Scientist: The target is a methylated-DNA-protein-cysteine methyltransferase related protein from Gammaproteobacteria: MMASQEFTEKTWAVVASVPPGRVMAYGQVAKMAGFAGYARQVGAVLKAMPEETTLPWHRIVNASGGLSFPVGSEAYTRQRERLEREGVIFSANKIPKSLFWQPLF

The starting nanobody, numbered sequentially along its chain, is: QVQLVESGGGLVQPGGRLRLSCAASGFTFSSYTMQWYRQSPGTERELVAAIYSKGDSTDYGDSVKGRFTISRDNAKTTVYLEMNSLKPEDTATYYCSAVRKGDVYWGRGTQVTVSS

Predicted starting complex, target first:
């Protein structure tokens, strides 16, 4: 049921690597962790994070540039505000591709 | 209190070698993923290498594969970065990081300058 320890640790490592002001798609996190096609499992790892985590899960977004929560929901607003404080700019509720981070490993 | 203290940086000629150390305290070192990052002026911090809690699992940035080796010594609570065949492009401040699902910790960095 739970993701393997290797997948989980590699997911943490990739997520930790995303700098403030940049975002990364779930599928790209999975690919960089060595598990291409495991985007939903990345989502599960991030959902299992303790509420007070300092891991920057808020920088992980949909490939479209949208957030995973409904626009107008409390969760959407919280994530958007954290990203905006880091300098992320939204256009039509989406983050432009120019702000997507590509780690080099 | 958590501390990560990098050392071993310096000035080296192209083709040279350096070994960085990061001494850790204040947390259960063996359960953390350890990473090295670097940052040059005007750029974002980039991941250089990672070594996972099982110390035989590692990953490297494309630009350093085959030249750099990350290792860890859990008894000394220290992570290392052995840097060989250094290039001017490797000039940066190198940072140590410790990662677990609830925590990300950062060191203050050590300067590596590769120049003739």
């Amino acid at each position: 049921m739970m993701a393997s320890q290797e997948f989980t640790e590699k997911t943490w490592a990739v997520v930790a690597s995303v700098p403030p002001g940049r975002v990364m798609a779930y599928g790209q996190v999975a690919k960089m962790a060595g598990f291409a096609g495991y985007a939903r499992q990345v989502g599960a790892v991030l959902k299992a994070m303790p509420e007070e985590t300092t891991l920057p899960w808020h920088r992980i977004v949909n490939a479209s540039g949208g957030l995973s929560f409904p626009v107008g929901s409390e969760a959407y607003t919280r994530q958007r505000e954290r990203l905006e404080r880091e300098g992320v700019i939204f256009s039509a509720n989406k983050i432009p591709k120019s702000l997507f981070w590509q780690p080099l490993f | 209190q958590v501390q990560l203290v990098e050392s071993g940086g310096g000035l080296v000629q192209p083709g040279g070698r350096l070994r960085l150390s990061c001494a850790a305290s204040g947390f259960t070192f063996s359960s953390y993923t350890m990473q090295w990052y670097r940052q040059s002026p005007g750029t974002e911090r980039e991941l250089v290498a990672a070594i996972y809690s099982k110390g035989d699992s590692t990953d490297y940035g494309d630009s350093v594969k085959g030249r750099f080796t990350i290792s860890r010594d859990n008894a000394k609570t220290t992570v290392y970065l052995e840097m060989n065949s250094l290039k001017p492009e490797d000039t940066a401040t190198y940072y140590c990081s410790a990662v677990r699902k609830g925590d990300v910790y950062w060191g203050r960095g050590t300067q590596v300058t590769v120049s003739s």

Colleague: Every structure and outcome here comes from computer prediction, with no laboratory measurement.

Scientist: How does Ser53 to Ile, in the binder's CDR2, look for binding?

Colleague: Very poor; predicted binding deteriorates sharply. Serine hydrogen-bonds to the target's helical Glu9 through both backbone and side chain. Isoleucine keeps the backbone bond, but its side chain only rests against the glutamate, probably a poor trade beside a charged group.

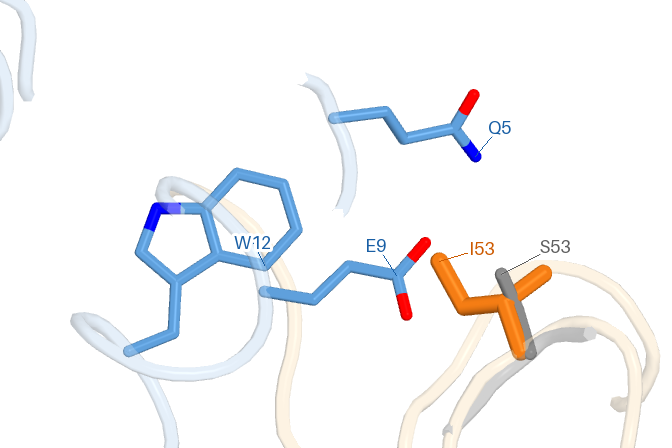
Ser53 to Ile near Gln5, Glu9 and Trp12, with the old side chain gray, the new one orange and target residues blue. Only one of the repeated predictions is pictured each time, with dashes for its possible hydrogen bonds; only those that persist from model to model count as bonds in the text.

Scientist: Is Ser53 to Met predicted to improve on the incumbent, still the starting design?

Colleague: No, a step backward. Methionine also swaps the side-chain hydrogen bond to target Glu9 for packing. Its flexibility may make it less disruptive than branched isoleucine.

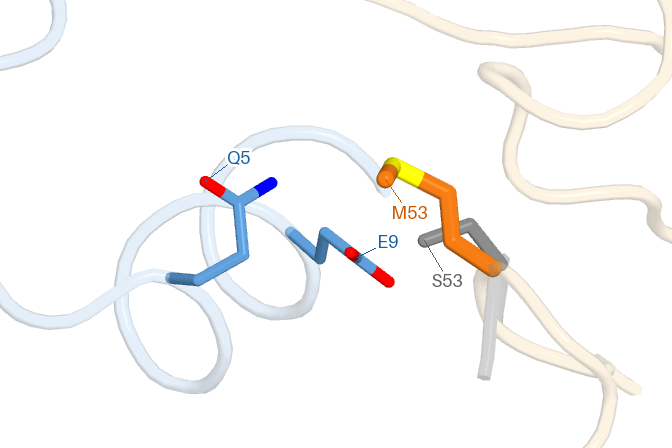
Ser53 to Met beside the target's Gln5 and Glu9.

Scientist: Is binding diminished in the CDR3 mutant Val104 to Leu?

Colleague: No, it is predicted to be enhanced, and this mutant becomes the incumbent. The backbone hydrogen bond to target Thr54 stays, while packing shifts from Leu55 to Ala16 and Thr54. The longer side chain seems to bridge the target's helix and loop, although binder Val99 loses contacts.

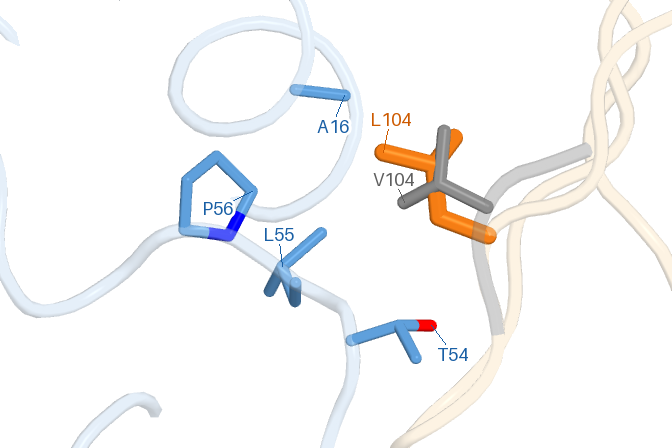
Val104 to Leu among the target's Ala16, Thr54, Leu55 and Pro56.

Scientist: How does Lys101 to Pro, also in CDR3, look?

Colleague: Very poor, with predicted binding falling steeply. Lysine lies along the target's Trp12, Ala48, Met49 and Pro50, whereas proline reaches only Trp12. Binder Arg100 also leaves Trp12. The lost coverage may hurt in this version of the loop.

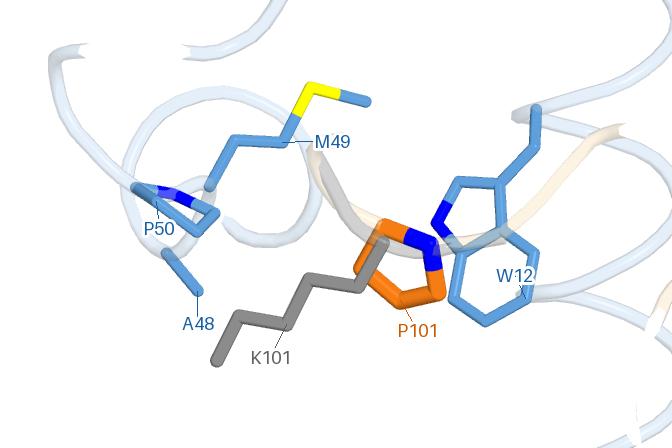
Lys101 to Pro near the target's Trp12, Ala48, Met49 and Pro50.

Scientist: Does Thr33 to Val, in CDR1, improve on the incumbent?

Colleague: Yes, a predicted improvement, and it is carried forward. Threonine's hydrogen bond to target Glu9 gives way to packing by a similarly shaped side chain. Perhaps a buried hydroxyl is unnecessary while binder Ser53 also bonds to that glutamate.

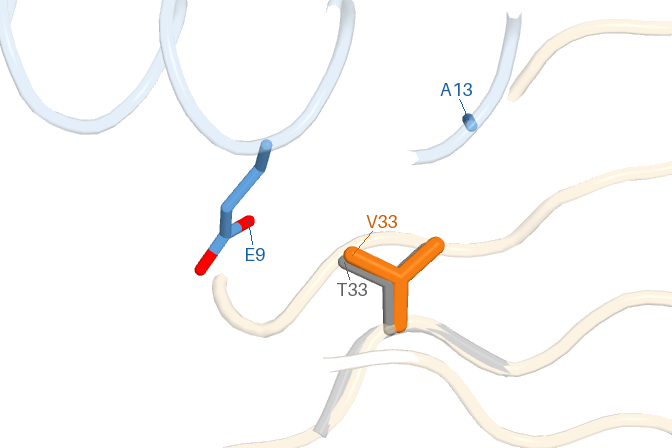
Thr33 to Val beside the target's Glu9 and Ala13.

Scientist: Is binding diminished by Ser53 to Arg?

Colleague: Yes, the prediction is weaker binding. In this incumbent, serine hydrogen-bonds to the target's Gln5 and Glu9. Arginine forms a salt bridge with Glu9 and lies against Gln5 and Trp12. That sounds attractive, but apparently does not repay the loss of serine's short hydrogen bonds here.

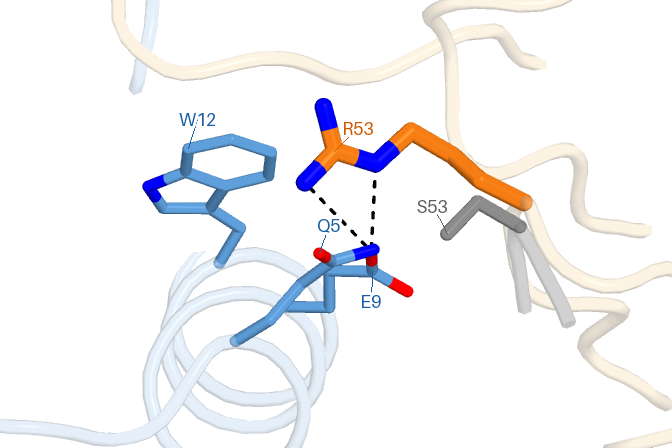
Ser53 to Arg with the target's Gln5, Glu9 and Trp12.

Scientist: How do Tyr52 to Thr and Ser57 to Met in CDR2 look, together with Arg100 to Tyr and Lys101 to Arg in CDR3?

Colleague: Very poor; predicted binding drops heavily. Tyr52 covers the target's Glu9, Lys10 and Ala13, while threonine only grazes Glu9. Met57 picks up Glu6 and Lys10, Tyr100 keeps Trp12, and Arg101 bonds to the Ala48 backbone. Losing the ring at 52 is a plausible cause, but no replacement is isolated.

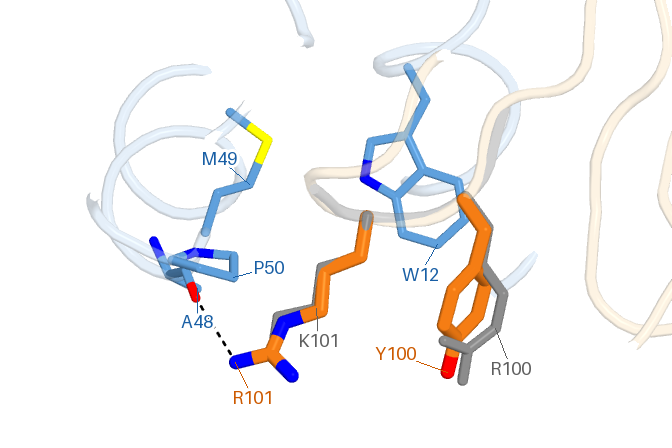
Lys101 to Arg and Arg100 to Tyr near the target's Trp12, Ala48, Met49 and Pro50.

Scientist: Is combining Ser53 to Gly, Val99 to Leu, Lys101 to Ile and Asp103 to Ser an improvement?

Colleague: No, a large predicted step backward. Glycine gives up the side-chain bonds to target Gln5 and Glu9. Ile101 adds Pro50, and Ser103 stays peripheral. In CDR3, Leu99 reaches Trp12 and Ala13, while binder Gln35 loses its packing and hydrogen bond at Ala13. The blame cannot be apportioned.

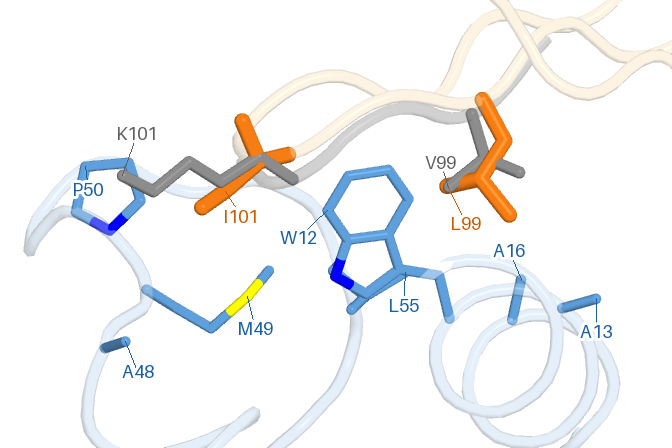
Lys101 to Ile and Val99 to Leu near target residues including Trp12, Ala13, Met49 and Pro50.

Scientist: With Val33 now in place, is binding diminished by Lys101 to Pro?

Colleague: Yes, it is predicted to be diminished. Proline keeps target Trp12 but gives up Met49. Binder Val99 moves onto Trp12, seemingly without making up the difference.

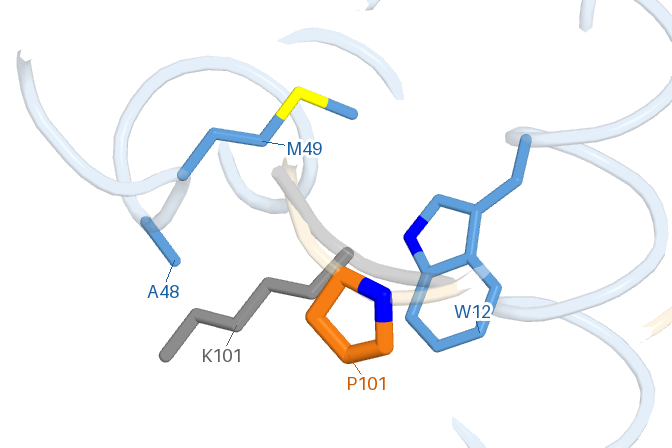
Lys101 to Pro beside the target's Trp12, Ala48 and Met49.

Scientist: How does Ser31 to Lys, in CDR1, look?

Colleague: Unremarkable, with predicted binding essentially unchanged. Both residues merely brush target Glu9, so the added positive charge is presumably too far out to matter.

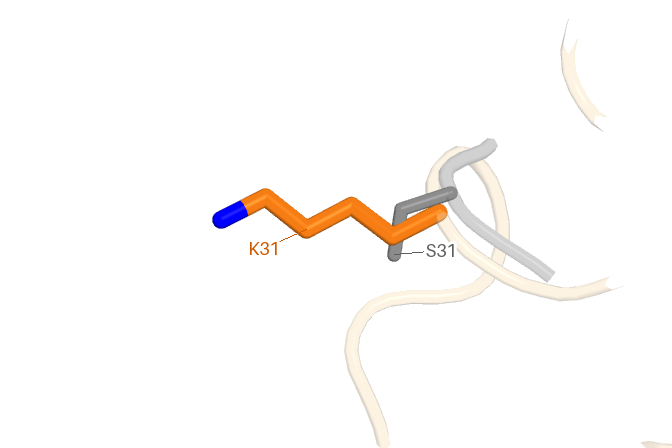
Ser31 to Lys, with no target residue close enough to be drawn.

Scientist: Does Lys101 to Phe improve on the incumbent?

Colleague: No, they are predicted to be roughly equal, so lysine stays. The ring keeps the target's Trp12 and Met49 and adds Ala48 and Pro50. This suggests that the largely nonpolar patch needs no positive charge, and that more contact need not help.

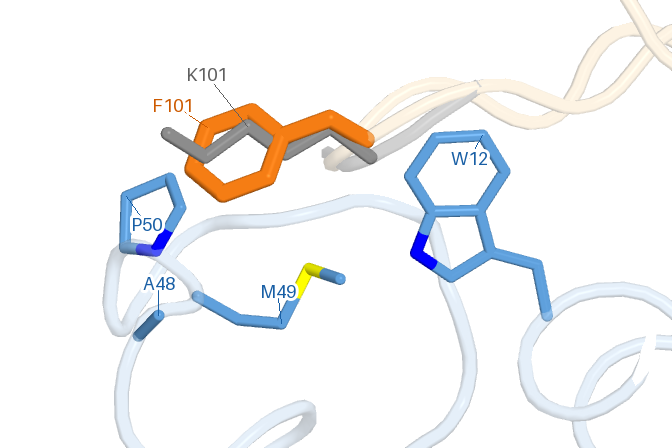
Lys101 to Phe against the target's Trp12, Ala48, Met49 and Pro50.

Scientist: Is binding diminished by Val99 to Met?

Colleague: Yes, predicted binding declines. Valine only skims target Trp12 and Leu55, while methionine presses against Trp12, Ala13 and Ala16. Binder Gln35 loses its hold on Ala13, as it does in the mutant containing Leu99. A larger residue here probably crowds out that neighbor.

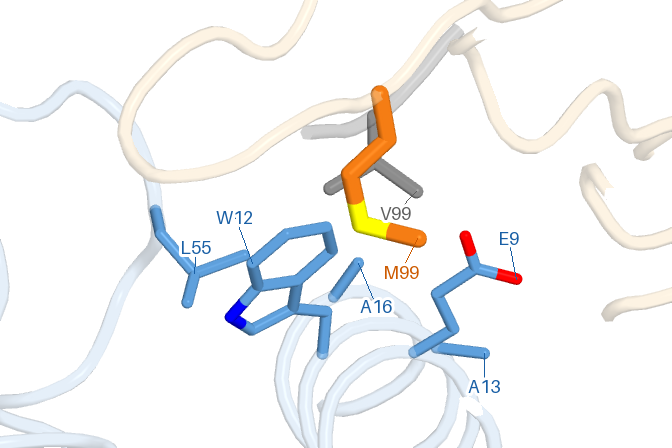
Val99 to Met among the target's Glu9, Trp12, Ala13, Ala16 and Leu55.

Scientist: How does Ser53 to Trp look?

Colleague: Very poor; predicted binding deteriorates greatly. The ring lies against target Gln5 and Glu9, but only the backbone hydrogen bond survives. Bulk seems no substitute for polar pairing here.

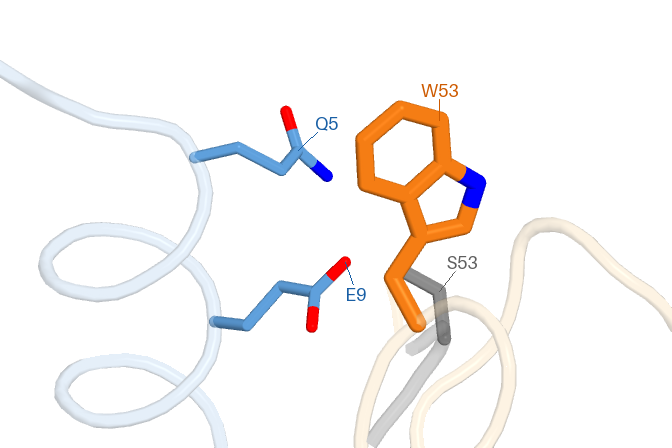
Ser53 to Trp beside the target's Gln5 and Glu9.

Scientist: Is the mutant with Ser53 to Arg, Arg100 to Asp, Lys101 to Pro and Asp103 to Asn an improvement?

Colleague: Yes, it is predicted to bind better and becomes the incumbent. Arg53 forms a salt bridge with target Glu9 and touches Trp12. Pro101 sits on Trp12, with a backbone hydrogen bond to Thr53. Asp100 largely withdraws from Trp12, Asn103 makes only glancing contact, and binder Val99 settles against Trp12, Ala16 and Leu55. Arg53 and Pro101 are each unfavorable alone, so context matters. CDR3 may be seated differently, but no single replacement can take the credit.

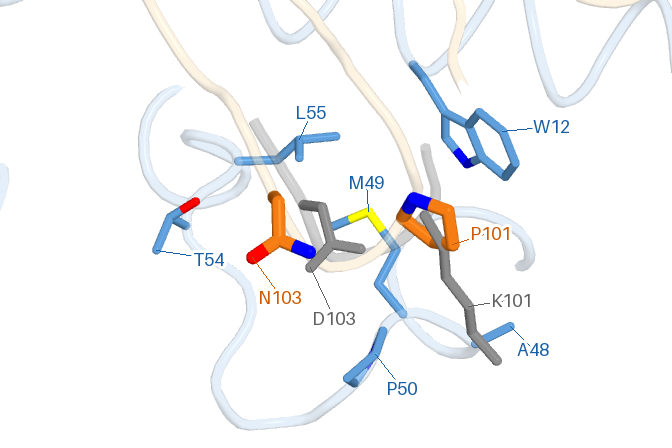
Lys101 to Pro and Asp103 to Asn near the target's Trp12, Ala48, Met49, Pro50, Thr54 and Leu55.

Scientist: Is binding diminished by Gly102 to Ala, in CDR3?

Colleague: No, predicted binding is about the same, and glycine stays. Alanine keeps the backbone pairing with target Thr54, adds a backbone bond to Thr53 and touches Pro50. Binder Val99 loses Trp12 and Ala16, so the changes may cancel.

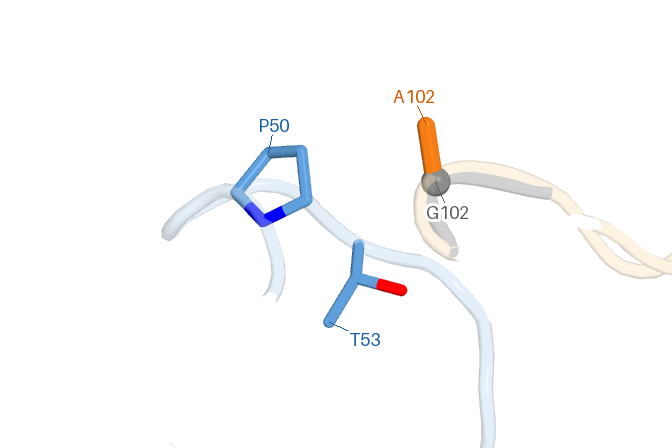
Gly102 to Ala near the target's Pro50 and Thr53.

Scientist: How do Val33 to Asn, Tyr52 to Glu, Arg53 to Gln and Gly102 to Ser look together?

Colleague: Very poor; predicted binding is far worse, and the placement is too uncertain to read new contacts from. The first three residues all engage target Glu9 in the incumbent. Removing Arg53's positive charge and adding a negative one nearby could cause repulsion, but that is conjecture.

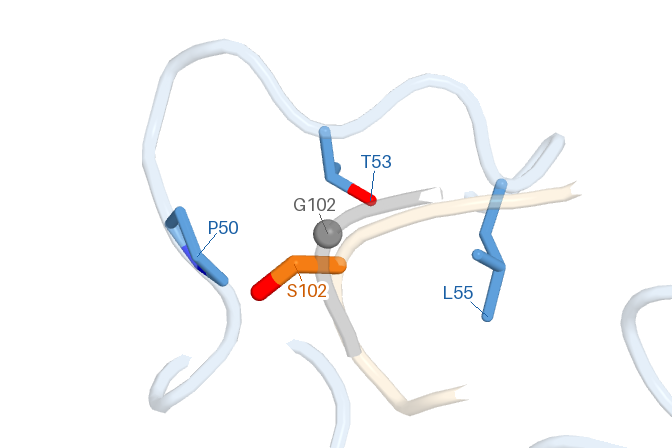
Gly102 to Ser, laid onto the earlier design's pose, near the target's Pro50, Thr53 and Leu55.

Scientist: Does Arg53 to Lys improve on the incumbent?

Colleague: No, the prediction is roughly equal, so arginine stays. Lysine keeps the salt bridge and backbone bond to target Glu9 but loses Trp12, suggesting that the charge matters more than that extra contact.

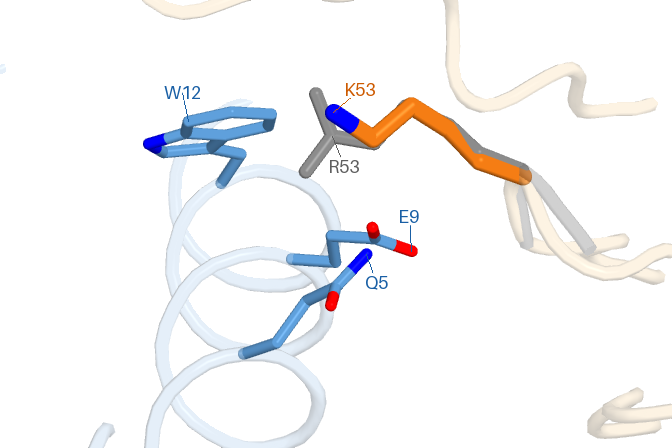
Arg53 to Lys with the target's Gln5, Glu9 and Trp12.

Scientist: Which design is best overall?

Colleague: The one carrying Thr33 to Val, Ser53 to Arg, Arg100 to Asp, Lys101 to Pro, Asp103 to Asn and Val104 to Leu. It has a confidently modelled interface and is predicted to bind far better than the start: QVQLVESGGGLVQPGGRLRLSCAASGFTFSSYVMQWYRQSPGTERELVAAIYRKGDSTDYGDSVKGRFTISRDNAKTTVYLEMNSLKPEDTATYYCSAVDPGNLYWGRGTQVTVSS

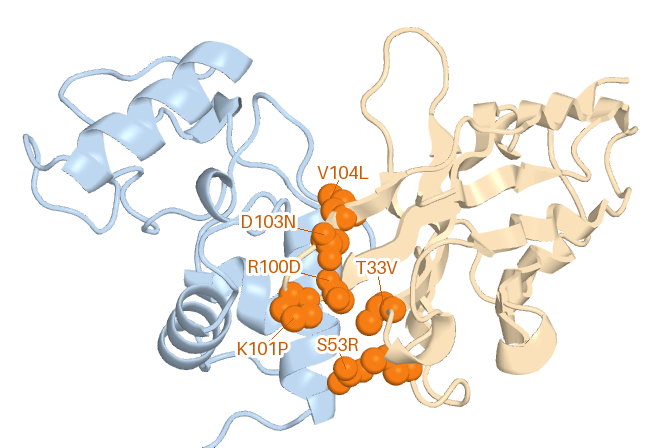
The final complex, with the target pale blue, the binder pale orange and side chains that differ from the start as orange spheres.

Scientist: What does this target want from a binder?

Colleague: Around target Glu9, the predictions favor a small nonpolar valine at binder position 33, a retained Tyr52 and a polar partner at 53. That partner is serine with the earlier CDR3, or arginine or lysine with the revised one.

Along the target's Trp12, Ala16 and Thr54, they favor compact Val99, the longer Leu104, and a small residue at 102 whose backbone pairs with Thr54. Position 101 should cover Trp12 with hydrocarbon, with proline favored only alongside its companion replacements.

Unvaried binder residues also support the modelled interface: Gln35 and Tyr37 bond to the target backbone at Ala13 and Ser17, while Glu44 and Asp59 form salt bridges with target Arg22 and Lys10.

The predictions disfavor large hydrophobic residues at 53, extra bulk at 99, and stripping away several contacts around Glu9 at once.